The starting design was a 66-residue minibinder that laid two helices against a largely helical face of cytochrome c from Betaproteobacteria.

Target sequence: MRKALLLLTIIAATAGSAETEMSMDLMQNIEDTNKSLSSNIALANKQGAGDDAKELTRMFTEVEAHFVQKGGDARNAVDLAKQSKELSAEIASLVSTGKFEPATEAATTLSRTCRTCHTFYKKE

Starting binder sequence: SSNVDDMSDEEIEEAFFEIMMNIQSYLQQIDSTKDPEEKKKLRKKMSEFIEENEDVLDKYEELQDQ

Predicted starting complex, target first:
């Protein structure tokens, strides 16, 4: 009985901490992956940039879903997340075909879109 | 175009709102455009618009950090 109580306590604490960490982890991972993407495009690292762009696409899908569930005044965040998702998917395509100059332009737009969304929703 | 150091906090907030409305307009035009070359041009215009207004964005972030 005492060992089972300790396990239940750990599980409950982990669940609460995981929810908070996932929200912070998602935003941190997006920022880190954007930096990695820009670096890999500059180095013409096709595989690294492609993997980064695909990871961003998955993460922006999660951001979009989050703000859809939030509803209300979050519509602008949904639209920005959707555009970020589309840009990251396009960057993956551009990199896969060796078009690094257009990929740089798209990555610049993506970085500015990300910043704008973060700036707008930081205070909510 | 930017005298952000001369702007009040309220003026910065109004300018940021106008920036967000313009960005939203670009996003809707991009989403409704089927021609890949026209979509690329719209994305470039949006990126240039954001770049032209980075001083307002910087100032707005400073207000949020107070």
């Amino acid at each position: 009985m005492r060992k089972a109580l300790l396990l239940l306590t750990i599980i409950a604490a982990t669940a609460g901490s995981a929810e908070t960490e996932m929200s912070m982890d998602l935003m941190q991972n997006i920022e880190d992956t954007n930096k990695s993407l820009s670096s890999n495009i500059a180095l013409a690292n096709k595989q690294g940039a492609g993997d980064d762009a695909k990871e961003l696409t998955r993460m922006f899908t999660e951001v979009e879903a989050h703000f859809v569930q939030k509803g209300g005044d979050a519509r602008n965040a949904v639209d920005l997340a959707k555009q970020s998702k589309e840009l990251s998917a396009e960057i993956a395509s551009l990199v896969s075909t060796g078009k690094f100059e257009p990929a740089t332009e798209a990555a610049t737009t993506l970085s500015r879109t990300c910043r704008t969304c973060h700036t707008f929703y930081k205070k909510e | 175009s930017s005298n952000v150091d001369d702007m009040s906090d309220e003026e910065i907030e109004e300018a940021f709102f106008e920036i967000m409305m313009n960005i939203q307009s670009y996003l809707q035009q991009i989403d409704s455009t089927k021609d890949p070359e026209e979509k690329k041009k719209l994305r470039k215009k949006m990126s240039e618009f954001i770049e032209e207004n980075e001083d307002v964005l910087d100032k707005y972030e400073e207000l949020q950090d107070q």

All structures and outcomes here were computed, so statements about binding are predictions with no measured affinity behind them.

On the binder's first helix, Phe16, Met20 and Ile23 covered the target patch formed by Thr116, Thr119 and Phe120. Further along, Gln24 hydrogen-bonded to the target's Asp79, Leu27 rested against its Leu80 and Gln83, and Asp31 paired with its Lys82. The second helix contributed mostly polar side chains. Its Arg43 formed a salt bridge with the target's Glu90, while Glu51, Glu54, Asp58, Glu61 and Asp65 faced the target's positively charged Arg112, Arg115 and Lys122. The binder's Ser47 and Ile50 also met that arginine at position 112.

Each variant made two changes to the binder and was compared with the running best, initially this design.

## Variant 1: positions 27 and 43

Leu27→Trp with Arg43→Asn had a negative predicted effect. The variant could not be placed reliably on the target. Tryptophan may have been too bulky for the spot by the target's Leu80 and Gln83, while the short, neutral asparagine could not replace the salt bridge to its Glu90.

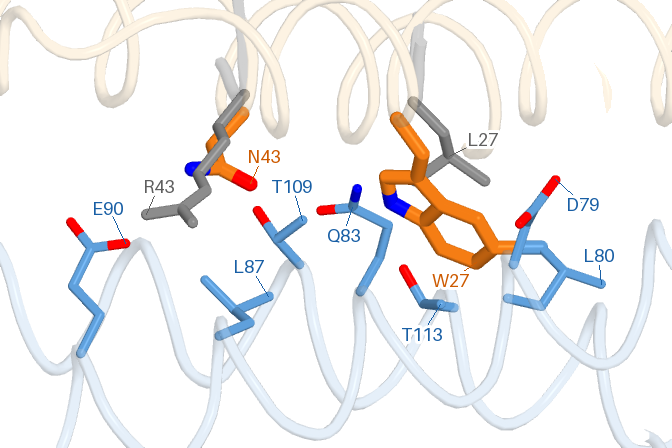
Leu27→Trp and Arg43→Asn near the target's Leu80, Gln83 and Glu90, with old side chains in gray, new ones in orange and target residues in blue. Each close-up shows one of several predicted models, with close polar atoms joined by dashes; the description keeps to bonds found in a majority of the models.

## Variant 2: positions 16 and 50

The predicted effect of Phe16→Ile and Ile50→Gln was neutral. Isoleucine kept the contact with the target's Phe120 but gave up Thr119. Glutamine stayed against the target's Arg112 and added a hydrogen bond to its Thr116, which the binder's Met20 stopped covering. Gains and losses may have balanced.

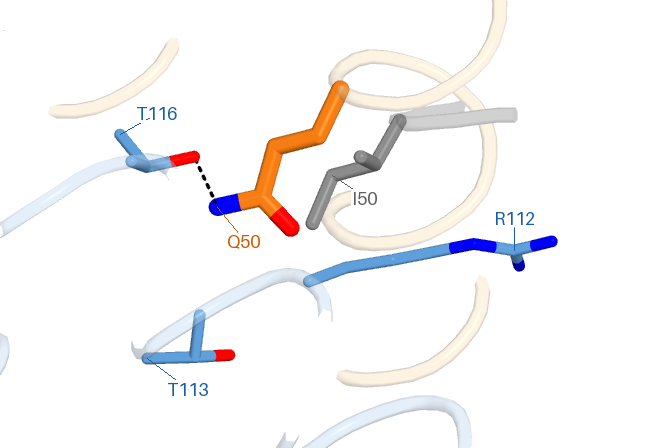
Ile50→Gln beside the target's Arg112, Thr113 and Thr116.

## Variant 3: positions 30 and 47

For Ile30→Thr and Ser47→Thr, the predicted effect was negative. No dependable binding pose emerged. Ile30 had only grazed the target's Gln83, whereas Ser47 had sat against its Thr109 and hydrogen-bonded to its Arg112. Threonine retains a hydroxyl, so its extra methyl may have crowded position 47, though the loss of isoleucine could also have mattered.

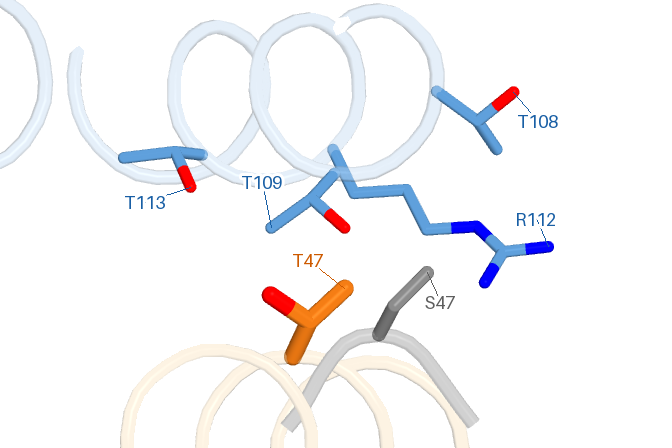
Ser47→Thr with the target's Thr109 and Arg112.

## Variant 4: positions 31 and 60

Asp31→Trp and Tyr60→Asp together gave a negative predicted effect. The binder's position became uncertain. Tryptophan removed a like charge near the target's Glu86, but also the partner for its Lys82. Aspartate put a small charged group where a ring had covered the target's Thr119. Either loss could have contributed.

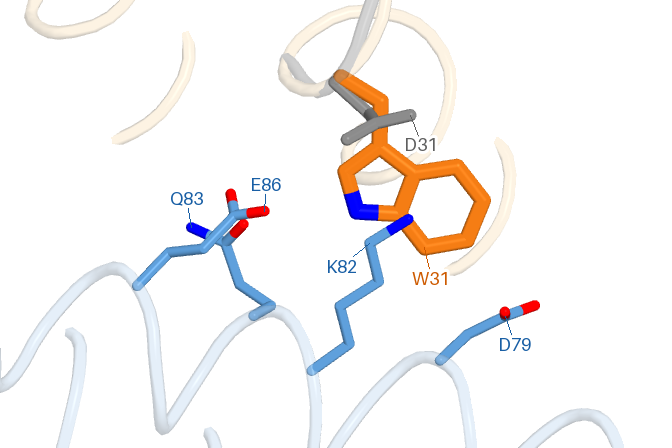
Asp31→Trp, overlaid on the earlier design's pose, near the target's Lys82 and Glu86.

## Variant 5: positions 27 and 54

Leu27→Val and Glu54→Ile made essentially no predicted difference. The shorter valine kept the target's Gln83 and touched Asp79 instead of Leu80. Isoleucine gave up the salt bridge to the target's Arg112, while the binder's Asp31 gained a hydrogen bond to Gln83. That salt bridge appeared dispensable in this setting.

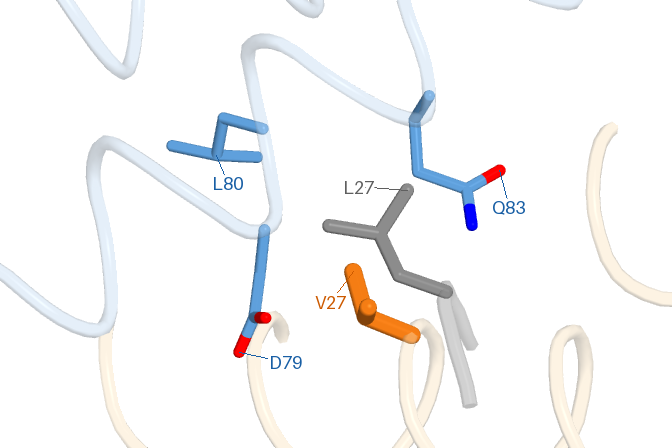
Leu27→Val among the target's Asp79, Leu80 and Gln83.

## Variant 6: positions 50 and 60

With Ile50→Met and Tyr60→Phe, the predicted effect was neutral. The long, flexible methionine extended the contact from the target's Arg112 to Thr113 and Thr116. Phenylalanine, lacking tyrosine's hydroxyl, only brushed the target's Thr119, which may have offset the broader packing.

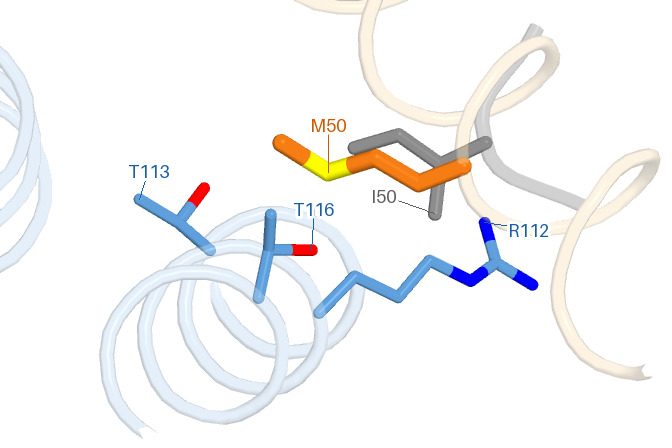
Ile50→Met next to the target's Arg112, Thr113 and Thr116.

## Variant 7: positions 46 and 47

A negative predicted effect followed Met46→Ala and Ser47→Ala. The modelled complex had no trustworthy arrangement. Alanine at 47 lacked the hydroxyl that could hydrogen-bond to the target's Arg112. Met46 had only lightly touched the target's Thr109 and Thr113, but shortening both neighbours may have left this stretch poorly supported.

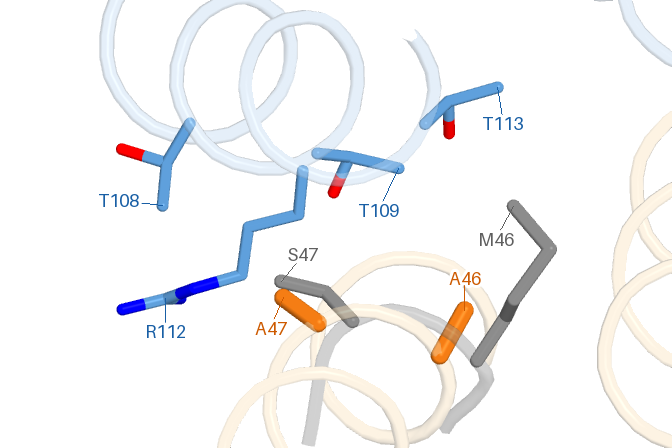
Ser47→Ala and Met46→Ala facing the target's Thr109, Arg112 and Thr113.

## Variant 8: positions 40 and 50

Lys40→Arg and Ile50→Met had a positive predicted effect. Arginine turned a marginal contact with the target's Glu105 into a salt bridge, and methionine again spanned its Arg112, Thr113 and Thr116. The binder's Gln24 also settled against the target's Asn76. Methionine had been neutral alongside Phe60, so the gain could not be assigned to it alone. Both changes were carried forward into the new running best.

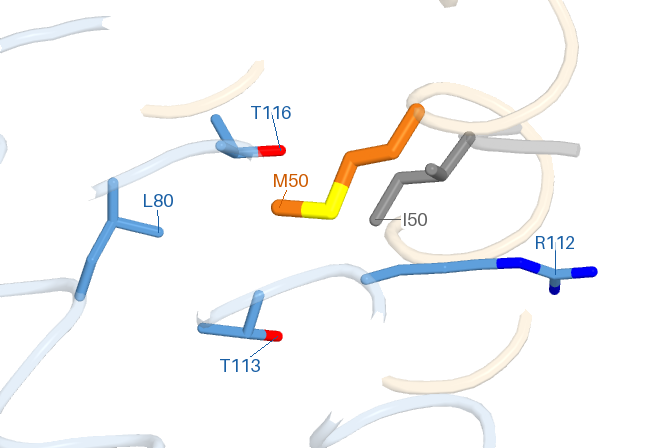
Ile50→Met amid the target's Leu80, Arg112, Thr113 and Thr116.

## Variant 9: positions 48 and 61

The predicted effect of Glu48→Trp and Glu61→Ser was negligible. Glu48 had been at the fringe of the target's Arg112, and tryptophan found no lasting partner. In the running best, Glu61 hydrogen-bonded to the target's His118; serine bonded to Lys122 instead, apparently an even exchange.

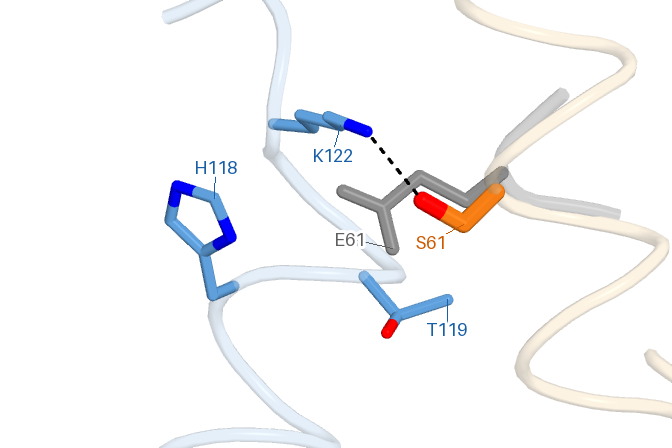
Glu61→Ser near the target's His118, Thr119 and Lys122.

## Variant 10: positions 50 and 57

Combining Met50→Trp with Leu57→Ile produced a negative predicted effect. Tryptophan hydrogen-bonded to the target's Thr116 and lay against Arg112 and Arg115, but left Thr113. Residue 57 remained peripheral. The binder also lost Lys44's salt bridge to the target's Glu105 and Ser47's packing against Thr109, suggesting that the large ring had displaced the second helix.

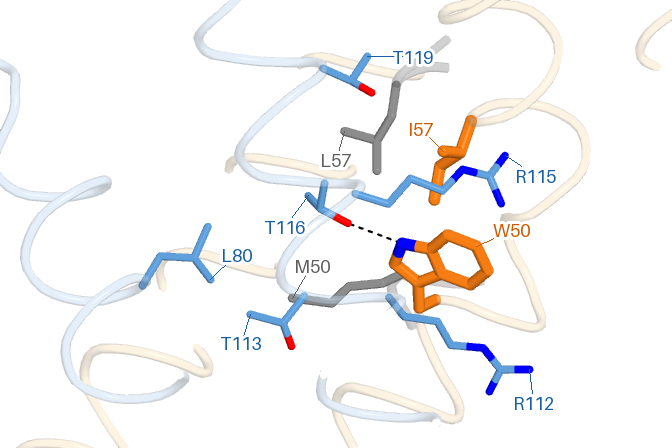
Met50→Trp and Leu57→Ile with the target's Arg112, Thr113, Arg115 and Thr116.

## Variant 11: positions 27 and 47

For Leu27→Tyr and Ser47→Trp, the predicted effect was strongly negative. No reliable docking was found. Leucine had nestled among the target's Asp79, Leu80 and Gln83, and serine against its Thr109 and Arg112. Large aromatic rings at these close contacts probably kept the surfaces apart, although their separate effects were unknown.

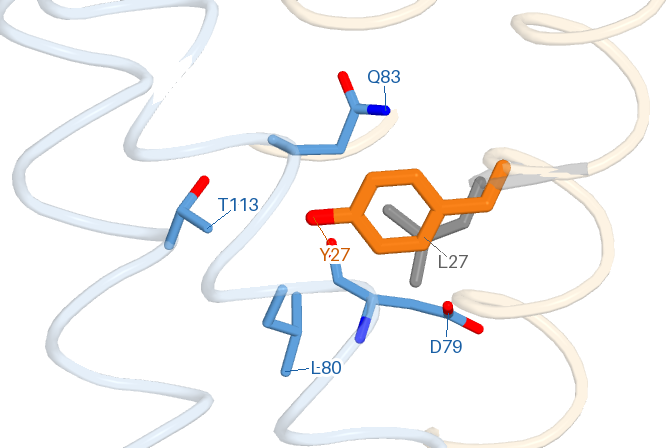
Leu27→Tyr, superposed on the earlier design's pose, by the target's Asp79, Leu80 and Gln83.

## Variant 12: positions 24 and 50

Gln24→Asn and Met50→Leu had a negative predicted effect. Asparagine preserved both the hydrogen bond and the packing with the target's Asn76. Leucine, however, only skimmed the target's Arg112, Thr113 and Thr116, and the binder's Lys44 lost its salt bridge to Glu105. The shorter reach of leucine seemed the likelier cause.

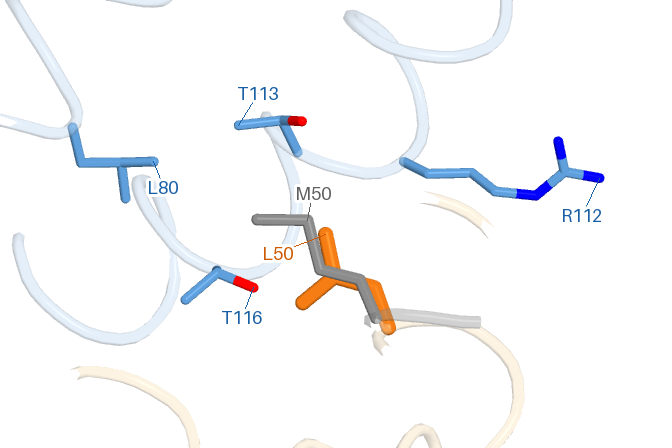
Met50→Leu opposite the target's Arg112, Thr113 and Thr116.

## Variant 13: positions 27 and 50

The predicted effect was sharply negative for Leu27→Lys with Met50→Asn. The binder no longer adopted a well-defined pose. Lysine brought a charge to a position that had covered the target's Leu80, and asparagine was short and polar where methionine had reached its Thr113 and Thr116. Removing hydrophobic packing from both helices was a plausible explanation.

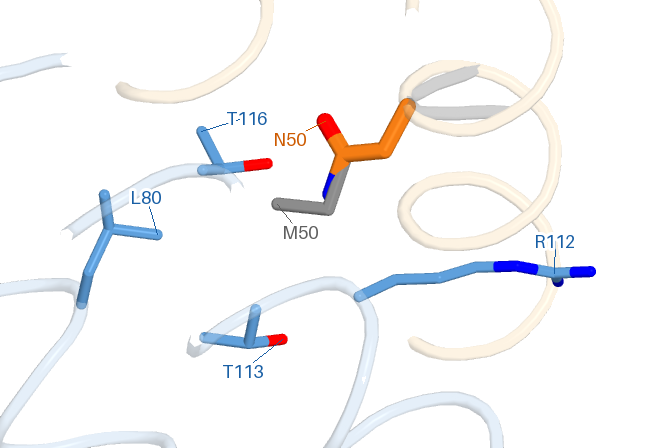
Met50→Asn, laid over the earlier design's pose, near the target's Arg112, Thr113 and Thr116.

## Variant 14: positions 27 and 47

Leu27→Met and Ser47→Gly yielded a large positive predicted effect. Methionine kept leucine's target partners, Asp79, Leu80 and Gln83. Glycine surrendered the hydrogen bond to the target's Arg112 and made only faint contact. Elsewhere, the binder's Gln24 gained a hydrogen bond to Asp79, and its Lys44 came to rest against Glu105.

A flexible side chain on one helix and extra clearance on the other may have let the binder seat better, though neither change was tested alone. This variant became the running best.

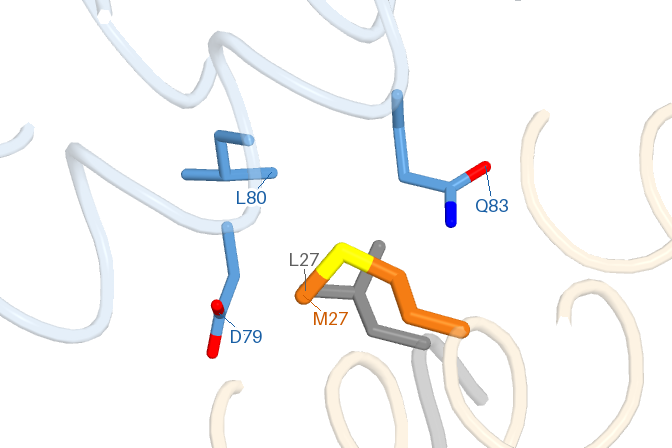
Leu27→Met against the target's Asp79, Leu80 and Gln83.

## Variant 15: positions 23 and 24

Ile23→Thr with Gln24→Lys had a strongly negative predicted effect. Glutamine's amide had hydrogen-bonded to the target's Asn76 and Asp79, and lysine kept neither bond, despite a charge that might have suited the aspartate. The binder's Met20 also left Asn76. Thr23 and the binder's Ile19 made new contacts with the target's Phe120, but these apparently did not compensate.

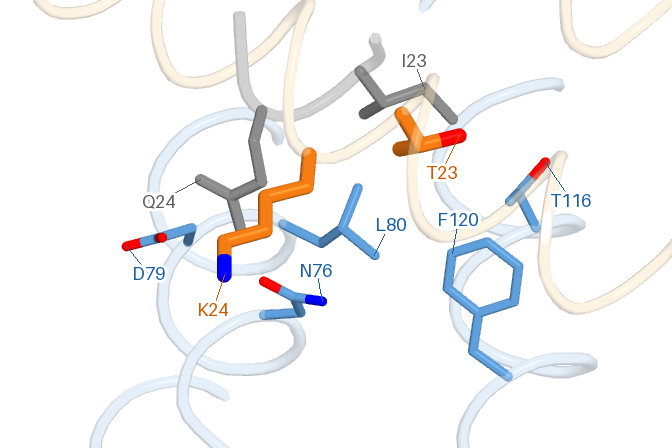
Gln24→Lys and Ile23→Thr with the target's Asn76, Asp79 and Phe120.

## Variant 16: positions 36 and 63

Pro36→Ile and Leu63→Tyr were neutral in predicted effect. Residue 36 stayed at the edge of the target's Glu90, and residue 63 had no persistent target contact before or after. Both probably lay too far out for added bulk to matter.

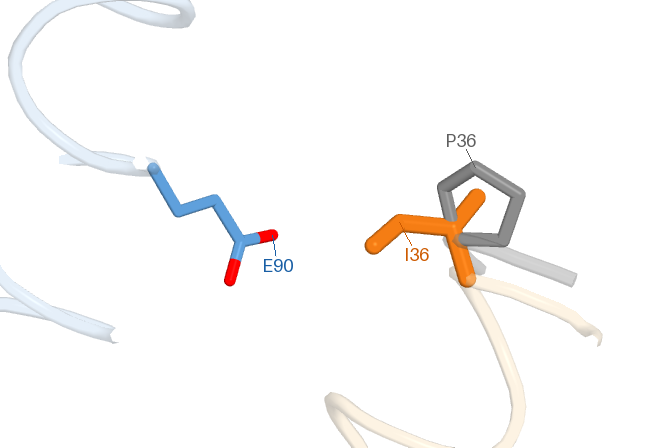
Pro36→Ile near the target's Glu90.

## Variant 17: positions 50 and 65

A large negative predicted effect accompanied Met50→Ile and Asp65→Asn. The branched isoleucine made only slight contact with the target's Arg112, Thr113 and Thr116, much as leucine had. Residue 65 merely shifted a weak contact from the target's Lys123 to Lys122. Lost methionine packing was the more evident cause, though removing a negative charge near lysines may have added to it.

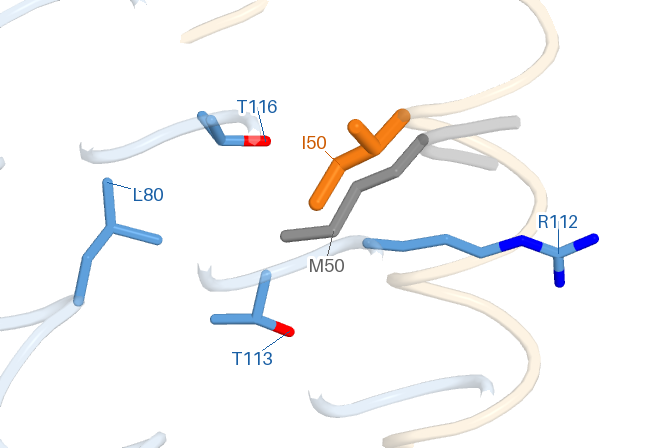
Met50→Ile facing the target's Arg112, Thr113 and Thr116.

## Variant 18: positions 16 and 48

The predicted effect of Phe16→Ala and Glu48→Asp was positive. Alanine still touched the target's Phe120, and aspartate formed a salt bridge to its Arg112 that the longer glutamate had not. The binder's Leu57 gained contact with Thr119 and Phe120, and its Ile30 with Gln83. Removing the ring may have allowed a closer fit, but the new salt bridge could equally explain the gain. Both changes entered the running best.

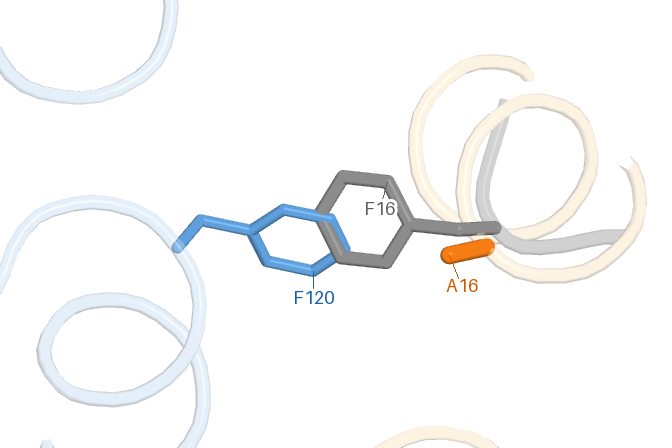
Phe16→Ala beside the target's Phe120.

## Variant 19: positions 47 and 61

Gly47→Glu and Glu61→His had a strongly negative predicted effect. Glutamate added contacts with the target's Thr108, Thr109 and Arg112, including a hydrogen bond to Thr109. Yet the binder lost the links from Ile30 to Gln83, Lys44 to Glu105 and Asp48 to Arg112, as though the new side chain had propped the surfaces apart. Histidine also left the target's Thr119 and replaced a salt bridge to its Lys122 with a hydrogen bond.

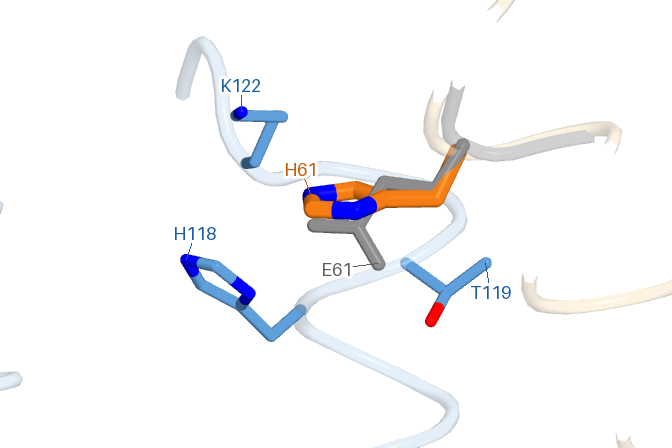
Glu61→His near the target's His118, Thr119 and Lys122.

## The final design and the target's preferences

The overall best was variant 18, carrying Phe16→Ala, Leu27→Met, Lys40→Arg, Ser47→Gly, Glu48→Asp and Ile50→Met. Its cumulative predicted effect relative to the start was strongly positive, and its interface was modelled with confidence.

Final binder sequence: SSNVDDMSDEEIEEAAFEIMMNIQSYMQQIDSTKDPEEKRKLRKKMGDFMEENEDVLDKYEELQDQ

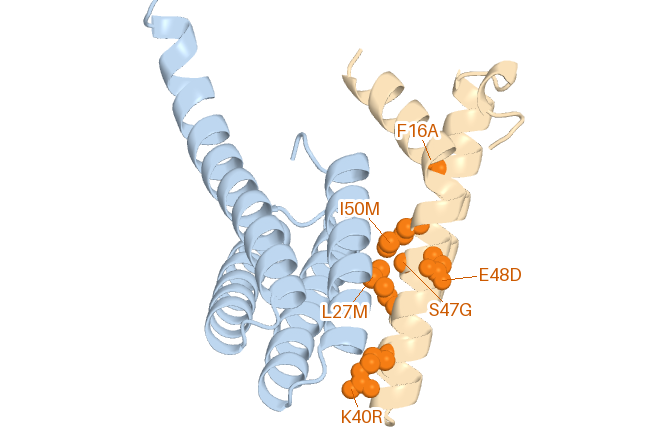
The whole final complex, with the target in pale blue, the binder in pale orange and side chains that differ from the start as orange spheres.

Because changes came in pairs, preferences at single positions remained inferences. The predictions favored flexible hydrophobic side chains at the centre of the interface: binder Met27 against the target's Asp79, Leu80 and Gln83, and Met50 across its Arg112, Thr113 and Thr116. Leucine and valine were workable at 27, whereas every replacement of Met50 appeared in a poorer variant. Glycine was favored at 47, and alanine sufficed at 16, where it joined the binder's Met20, Leu57 and Tyr60 around the target's Phe120.

Around this core, the predictions favored complementary charges. The binder's Asp48 and Glu51 met the target's Arg112, Glu54 and Asp58 met Arg115, and Glu61 and Asp65 met Lys122, although positions 48, 54 and 61 each tolerated an uncharged replacement. Binder Asp31 paired with the target's Lys82, while Arg40 and Arg43 ended up paired with its Glu90 and Glu86. An amide appeared to suit binder position 24, near the target's Asn76 and Asp79.

The predictions argued against aromatic rings or lysine at binder position 27, a ring or a shorter side chain in place of Met50, lysine at 24, and anything larger than serine at 47, where even alanine fared poorly when paired with Ala46. They favored side chains that let both helices sit closely over ones that gained a local contact at their neighbours' expense.